# Docking a helix against a sulfur carrier's mixed surface

Our target was the molybdopterin synthase sulfur carrier subunit from an unclassified Ferrovum, a small protein that supplies sulfur for building the molybdenum cofactor. The site posed a mixed chemical problem. Its loops offered P25, Q26, G27, V28 and Q30, and its helices offered D32, Q33, A36, F37 and L40, with Q46 further along. Greasy patches therefore sat right beside polar and charged groups, and a binder had to bury the first without stranding the second.

Every effect on binding described here comes from a structure prediction model, not from a laboratory test, and the structures are computed too.

The target sequence was: MNVTVKYFASLREKLNLSEEQLTLPQGVNQGDQLKAFLCLRGPQWQKVFQETGPLQIAINQERASWQDIFSDNDEIALFPPVTGG

The binder was a 92-residue helical minibinder, and it began as: QSYEERLKRILALVEAGIKTEDPEDSAILFVIALAMAEDPDELLDFLKEKYPDYAELFDKIEEARKKSEGALELVKDIAKLVEEFRKKKAAQ

Modelled complex:
């Protein structure tokens, strides 16, 4: 399964990455699973996701829950809670 | 999310890990399932009972988890265990 993941605001800054394409194992198709997958990259990713507070997720530009199912070729946006700007 | 819904999602990851041919993908799915579990040791005991043909694999995964210093090392170790287990099973 191939998806595009976009990182906004402090996530983009701390990761020094705005967007990437991922090939996910078949079975990784929900946001909380994706977050766990990204954290396998190492302590930097774990720390950034922990420090940014409760992250939010959108699928194809629509706000979603972490349990909503995404599909092949979907765009998944990760962003921190709104802090006024 | 209820415990039952969370368990169903964890078991779906485990089943995907069993079915996936790539040992590294299989290992990633098992590690994600363990990371999502409230009690990974209890999950592993349950998996040995639920999937008896794979009990030896889950025993080795349990041992690897106790020795591992991090999730990435655990993925690499489990991928080797999956590959070895599948070769042994195919030879039967």

In that starting model, the binder's R9 hydrogen-bonded to the target's Q30 and formed a salt bridge with D32. Binder L13 and M36 rested on Q33. Along binder helix 2, D25, I28 and L29 met P25, while I32 covered A36 and F37. Each round changed the running best, and only a predicted improvement was carried forward.

## D25->F

The first mutation replaced the aspartate near the start of binder helix 2. Judged against the running best, D25->F was predicted to confer greatly diminished binding to the target. D25 had lain against the target's P25. With phenylalanine there, the model could no longer place the binder with confidence, so there were no new contacts to read. Phenylalanine is much bulkier than aspartate and carries no charge; either difference might be to blame, and this round couldn't separate them. The aspartate stayed.

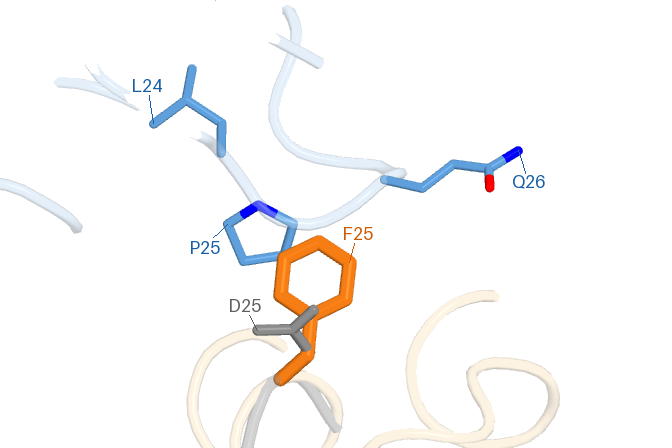
D25->F close-up, the variant laid onto the earlier design's pose: old side chain gray, new one orange, and target residues L24, P25 and Q26 blue. The close-ups each come from a single predicted structure, whose polar contacts are dashed; a bond that most other predictions lack is treated as absent in the text.

## V31->F

Next came a valine further along helix 2. In the V31->F variant, the bond with the target was predicted to be stronger than in the running best. V31 had only grazed the target's L40, whereas F31 lay firmly against it, and the neighboring binder residue I28 picked up L40 as well. The likely reason is size: a larger hydrophobic side chain can cover more of a leucine. F31 was carried forward.

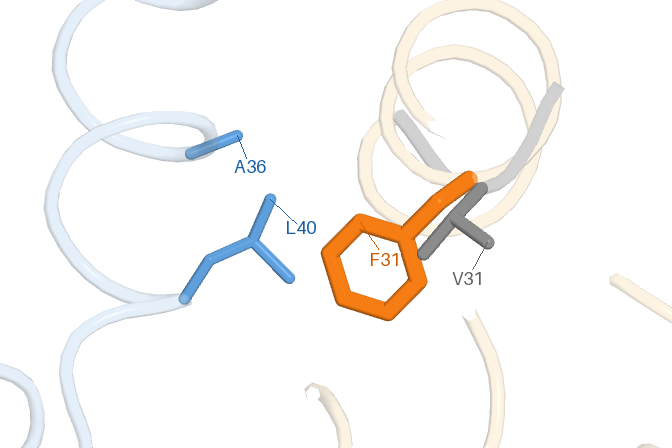
V31->F close-up, with target residues A36 and L40.

## E62->R / V75->A

This round paired a charge reversal on helix 4 with a trimmed side chain on helix 5. With E62->R / V75->A in place, the binder was predicted to underperform the running best by a wide margin. Residue 62 had no lasting contact with the target before or after. V75 had been pressed against the target's L40, and A75 hardly reached it. Lost hydrophobic cover is a plausible cause, but the two mutations came together, so the blame can't be assigned. Neither was kept.

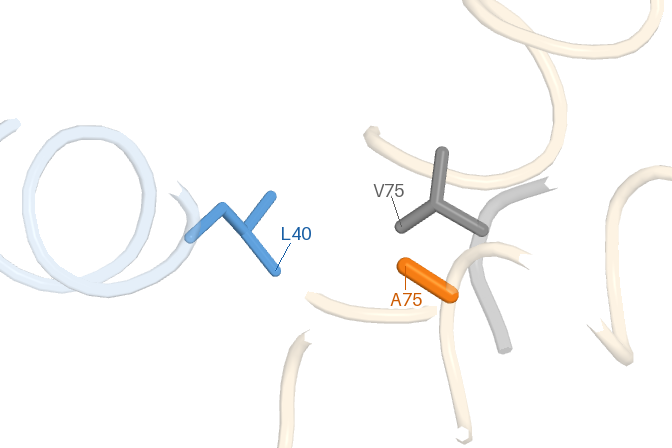
V75->A close-up, with target residue L40.

## I32->V

Back on helix 2, an isoleucine lost one carbon. Judged against the running best, I32->V was predicted to confer diminished binding to the target, a plain loss though not a collapse. I32 had covered Q33, A36 and F37 on the target. V32 still covered Q33 and A36 but gave up F37. The shorter side chain probably left that aromatic ring less well buried. I32 stayed.

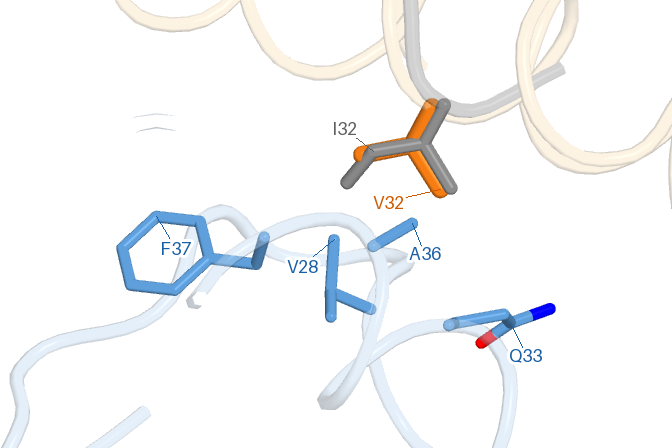
I32->V close-up, with target residues V28, Q33, A36 and F37.

## L29->D

Here a leucine became an aspartate. In the L29->D variant, the bond with the target was predicted to be far weaker than in the running best. L29 had nestled against the target's P25 and G27. Once it was aspartate, the model offered no trustworthy placement of the binder. A negative charge is costly to bury beside a proline, which may explain the loss. L29 stayed.

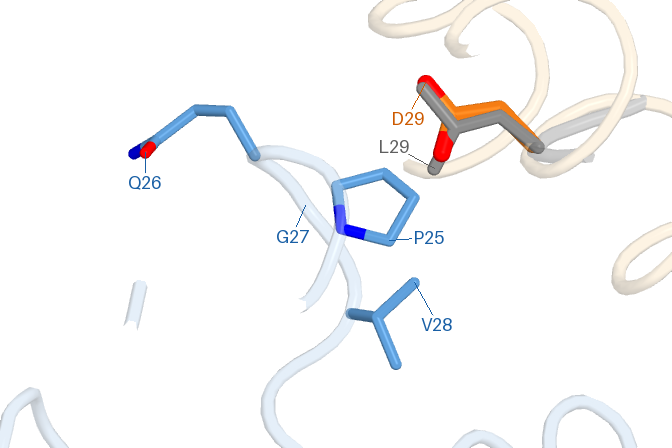
L29->D close-up, the variant laid onto the earlier design's pose, with target residues P25, Q26, G27 and V28.

## Q1->E

This round moved to the binder's very first residue, in a loop. With Q1->E in place, the binder was predicted to outbind the running best. The contacts don't explain why. Q1 had made a glancing contact with the target's Q67, while E1 sat near D32, another negative charge, which ought to be mildly unfavorable if anything. E1 was carried forward, with its benefit unexplained.

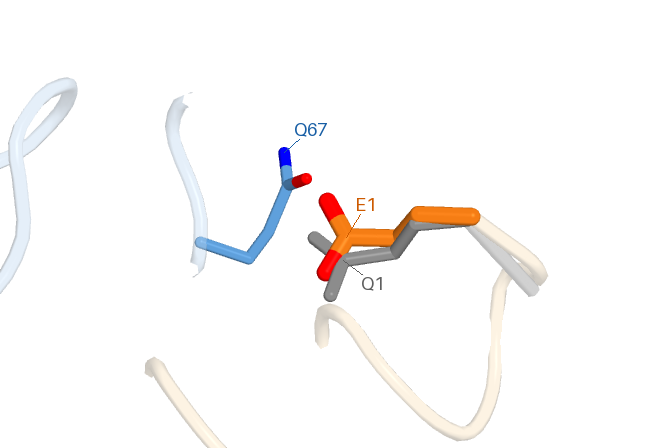
Q1->E close-up, with target residue Q67.

## M36->L / D59->E

Two mutations arrived together, one on helix 2 and one on helix 4. Judged against the running best, M36->L / D59->E was predicted to confer improved binding to the target. M36 had lightly touched the target's D32 and Q33; L36 settled more fully against D32. Residue 59 had no lasting contact in either version. The visible change was at 36, where leucine is less flexible than methionine, but the pair was never split, so the credit stays shared. Both were carried forward.

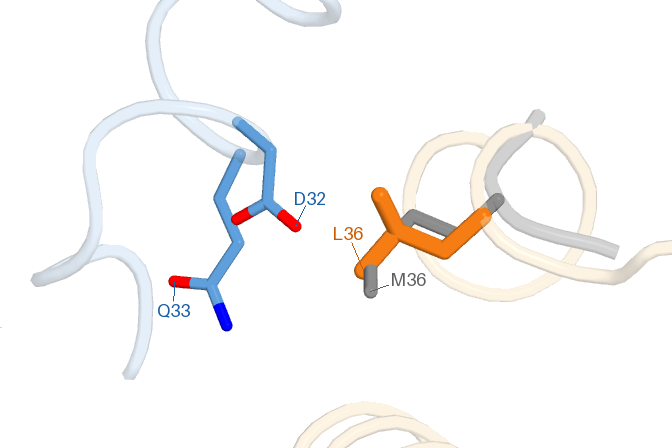
M36->L close-up, with target residues D32 and Q33.

## A16->N

Near the end of helix 1, a small alanine became a polar asparagine. In the A16->N variant, the bond with the target was predicted to be about as strong as in the running best. A16 had skimmed the target's Q26, and N16 skimmed Q26 and G27. Asparagine can hydrogen-bond, but none appeared here, so the extra polarity seems to have bought nothing. The running best kept A16.

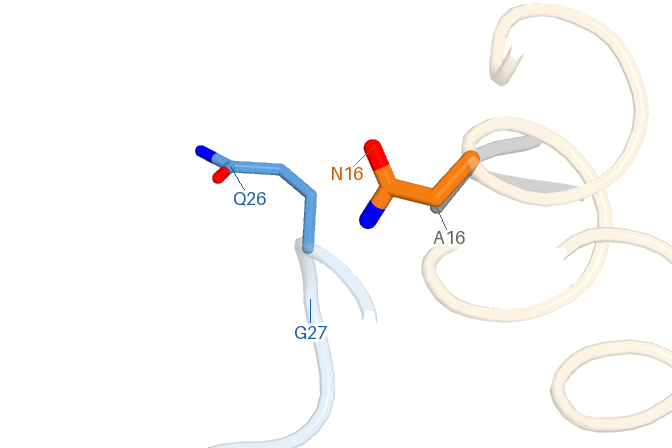
A16->N close-up, with target residues Q26 and G27.

## L13->I / L29->R

This round reshaped one leucine and put a positive charge in place of another. With L13->I / L29->R in place, the binder was predicted to underperform the running best heavily. L13 had rested on the target's Q33, and L29 on P25 and G27. In the variant, the model had no confidence in where either new side chain went. We had already seen a charge at 29 go with a large loss, so arginine is a reasonable suspect, but the isoleucine can't be cleared. Both leucines stayed.

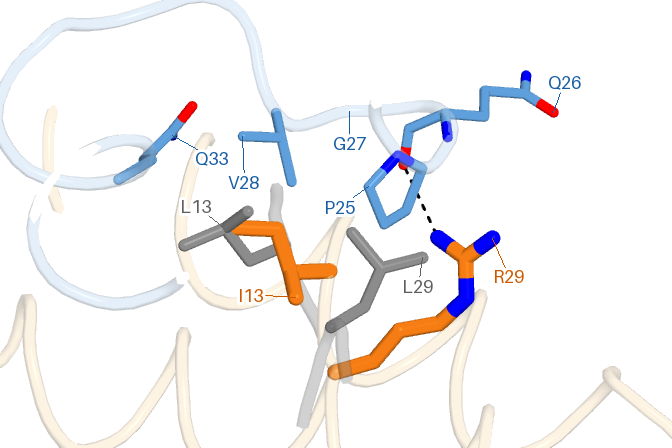
L13->I / L29->R close-up, with target residues P25, Q26, G27, V28 and Q33.

## A16->N / L72->P

The asparagine returned, now with a proline on helix 5. Judged against the running best, A16->N / L72->P was predicted to confer essentially no change in binding to the target. N16 again made only light contact with Q26 and G27. L72 had brushed the target's L40, while P72 lay against G42 instead. Binder L29 also lost its hold on G27. A gain and a loss may have offset each other, though that is only a guess. Neither mutation was kept.

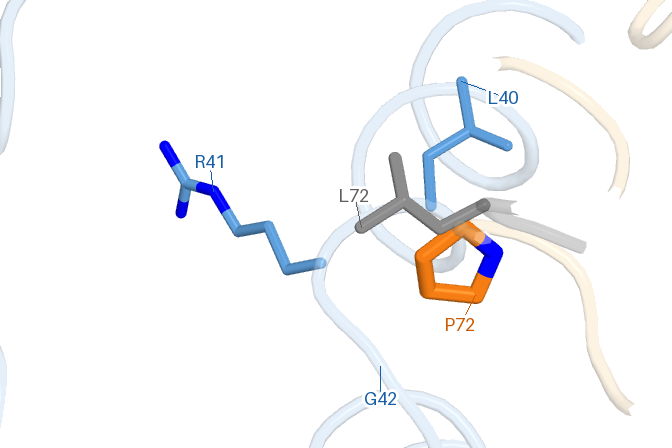
L72->P close-up, with target residues L40, R41 and G42.

## L13->N

Now L13 changed by itself. In the L13->N variant, the bond with the target was predicted to be far weaker than in the running best. L13 had covered the target's Q33. N13 formed a hydrogen bond to that same glutamine, which sounds like a good trade, yet the prediction fell sharply. Presumably one hydrogen bond didn't repay the lost hydrophobic surface. L13 stayed.

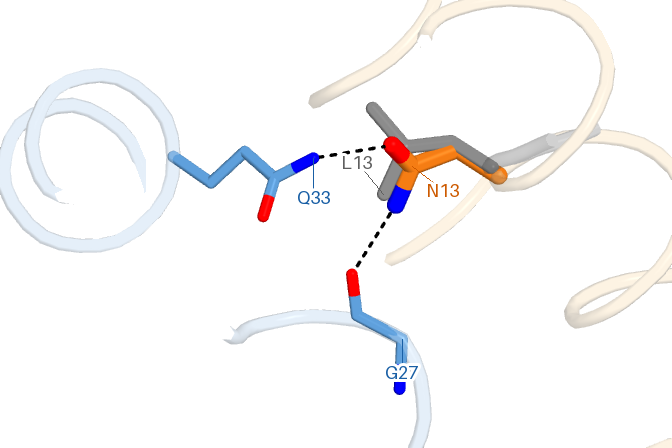
L13->N close-up, with target residues G27 and Q33.

## A35->M / L72->K

This round lengthened one side chain on helix 2 and put a lysine on helix 5. With A35->M / L72->K in place, the binder was predicted to roughly match the running best. M35 touched the target's A36 as lightly as A35 had. K72 did far more than L72: it lay along L40 and R41 and hydrogen-bonded to R41's backbone. Meanwhile, L36 lost its contact with D32. New contacts at the edge evidently needn't add up to a net gain. Neither mutation was kept.

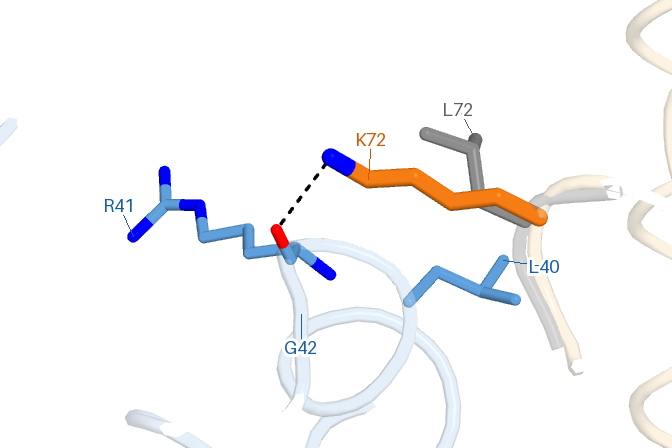
L72->K close-up, with target residues L40, R41 and G42.

## A71->G

Next, a helix 5 alanine lost its methyl group. Judged against the running best, A71->G was predicted to confer little or no change in binding to the target. A71 had made slight contact with the target's L40 and Q46, and G71 kept only the touch on L40. So small a contact probably had little to lose. A71 stayed.

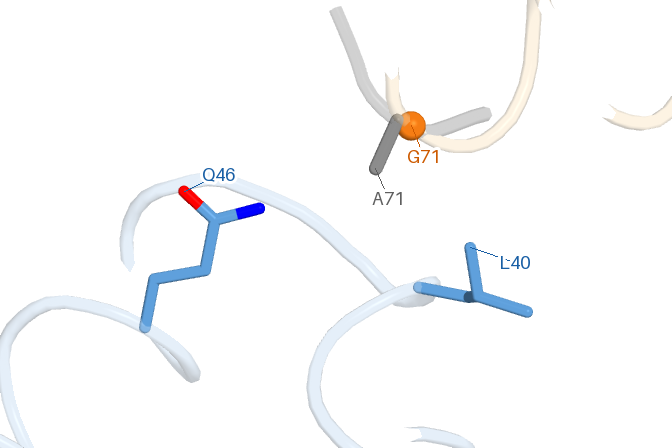
A71->G close-up, with target residues L40 and Q46.

## A16->N / A35->M

Two mutations already seen in other company now met. In the A16->N / A35->M variant, the bond with the target was predicted to be weaker than in the running best. N16 grazed G27 rather than Q26, while M35 now lay squarely against A36. That looks like added contact, so the contacts don't explain the drop. A16->N alone had been roughly neutral, which leaves M35, or the combination, under suspicion. Both alanines stayed.

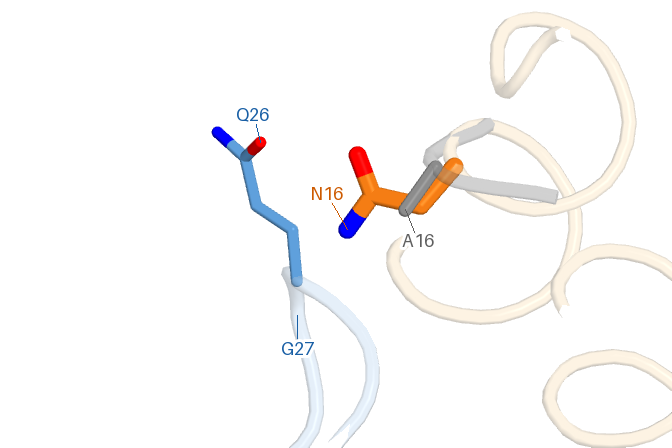
A16->N close-up, with target residues Q26 and G27.

## F46->I

This round went to helix 3, away from the target. With F46->I in place, the binder was predicted to perform about level with the running best. Neither F46 nor I46 had a lasting contact with the target. One hydrophobic side chain had replaced another outside the interface, which fits the small effect. F46 stayed.

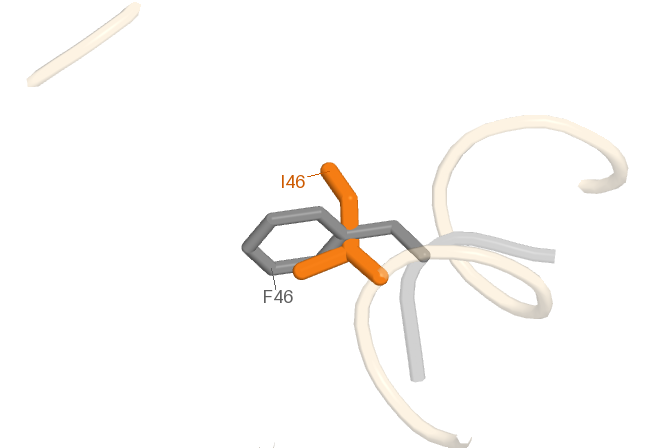
F46->I close-up; no target residue is close enough to be drawn.

## F31->Y

The phenylalanine carried forward earlier now gained a hydroxyl group. Judged against the running best, F31->Y was predicted to confer roughly no change in binding to the target. F31 had covered the target's L40, and Y31 covered it too. The aromatic ring appears to be what counts in both, with the hydroxyl neither helping nor hurting much. F31 stayed.

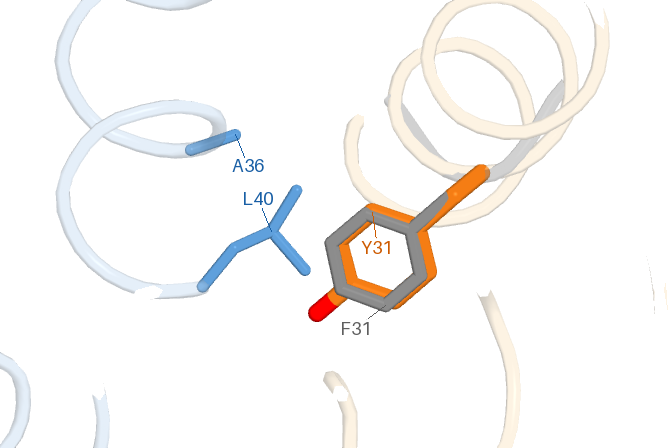
F31->Y close-up, with target residues A36 and L40.

## T20->A

In the loop after helix 1, a threonine was cut back to alanine. In the T20->A variant, the bond with the target was predicted to be about as strong as in the running best. T20 had made slight contact with the target's Q26, and A20 made none that lasted. That touch was apparently worth little. T20 stayed.

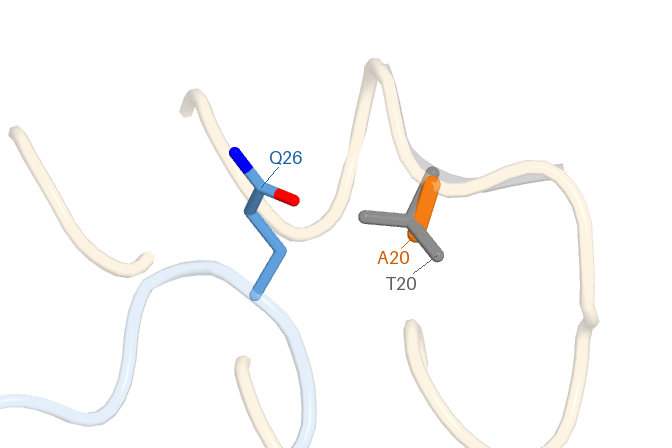
T20->A close-up, with target residue Q26.

## A16->N / G70->L

Asparagine at 16 came back once more, with a leucine replacing a loop glycine. With A16->N / G70->L in place, the binder was predicted to come out about even with the running best. N16 skimmed Q26 and G27 as before. G70 had not reached the target, and L70 just brushed P43. Binder L29 again lost G27. A large side chain that finds so little surface has little to offer. Neither mutation was kept.

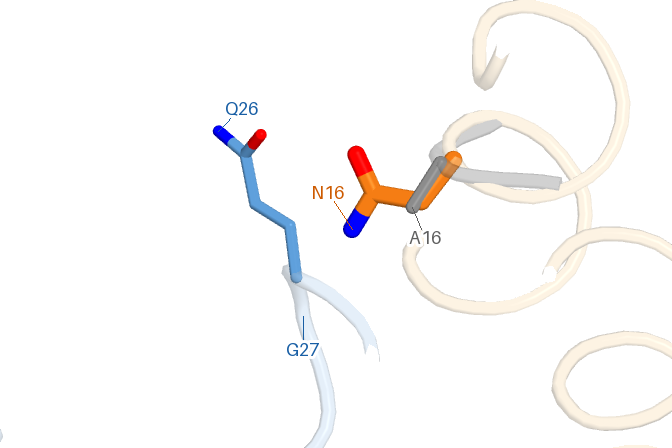
A16->N close-up, with target residues Q26 and G27.

## D25->F, on the improved background

The opening mutation was repeated, this time on a binder carrying E1, F31, L36 and E59. Judged against the running best, D25->F was again predicted to confer greatly diminished binding to the target. D25 had been resting on P25, and with F25 the model once more lost any confident placement. The other changes had not made room for phenylalanine, whether its size or its missing charge was the trouble. D25 stayed.

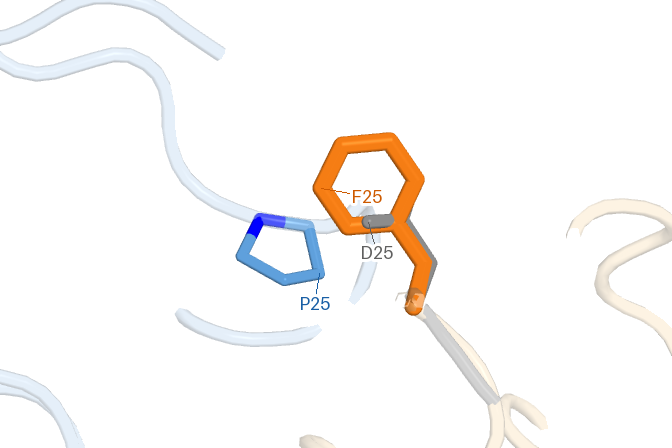
D25->F close-up, the variant laid onto the earlier design's pose, with target residue P25.

## The overall best

The best design was therefore the start plus Q1->E, V31->F, M36->L and D59->E. It was predicted to bind far better than the starting design, in a pose the model held with confidence: ESYEERLKRILALVEAGIKTEDPEDSAILFFIALALAEDPDELLDFLKEKYPDYAELFEKIEEARKKSEGALELVKDIAKLVEEFRKKKAAQ

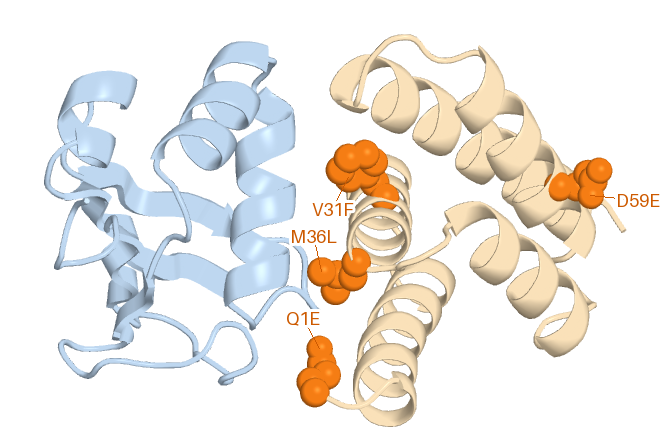
The whole final complex, with the target pale blue, the binder pale orange, and the side chains that differ from the start shown as orange spheres.

## What this target wants from a binder

The predictions favor a binder whose helix 2 carries most of the interface. Position 29 wants a leucine against P25 and G27: aspartate there was predicted to be very costly, and arginine was part of a pair that fared just as badly. Position 32 wants the full length of isoleucine to reach F37. Position 31 wants an aromatic ring over L40, and phenylalanine and tyrosine served about equally well. Position 25 favors aspartate over phenylalanine, on both backgrounds tried.

On helix 1, position 13 wants leucine over Q33, and a hydrogen bond from asparagine was no substitute. R9 was never varied, but its pairing with D32 and Q30 makes good chemical sense and seems worth keeping.

Some lessons keep their doubt. Leucine at 36 looks favorable, but it arrived with D59->E. Valine at 75 probably helps cover L40, but its loss was only seen alongside E62->R. Glutamate at 1 was predicted to help for reasons the contacts don't show.

What to avoid is clearer: charge at position 29, bulk at position 25, and trimming the side chains that cover F37. At the rim, around positions 16, 20, 70, 71 and 72, changes mostly made little predicted difference, even when they added contacts. The predictions favor filling the greasy center well before decorating the edge.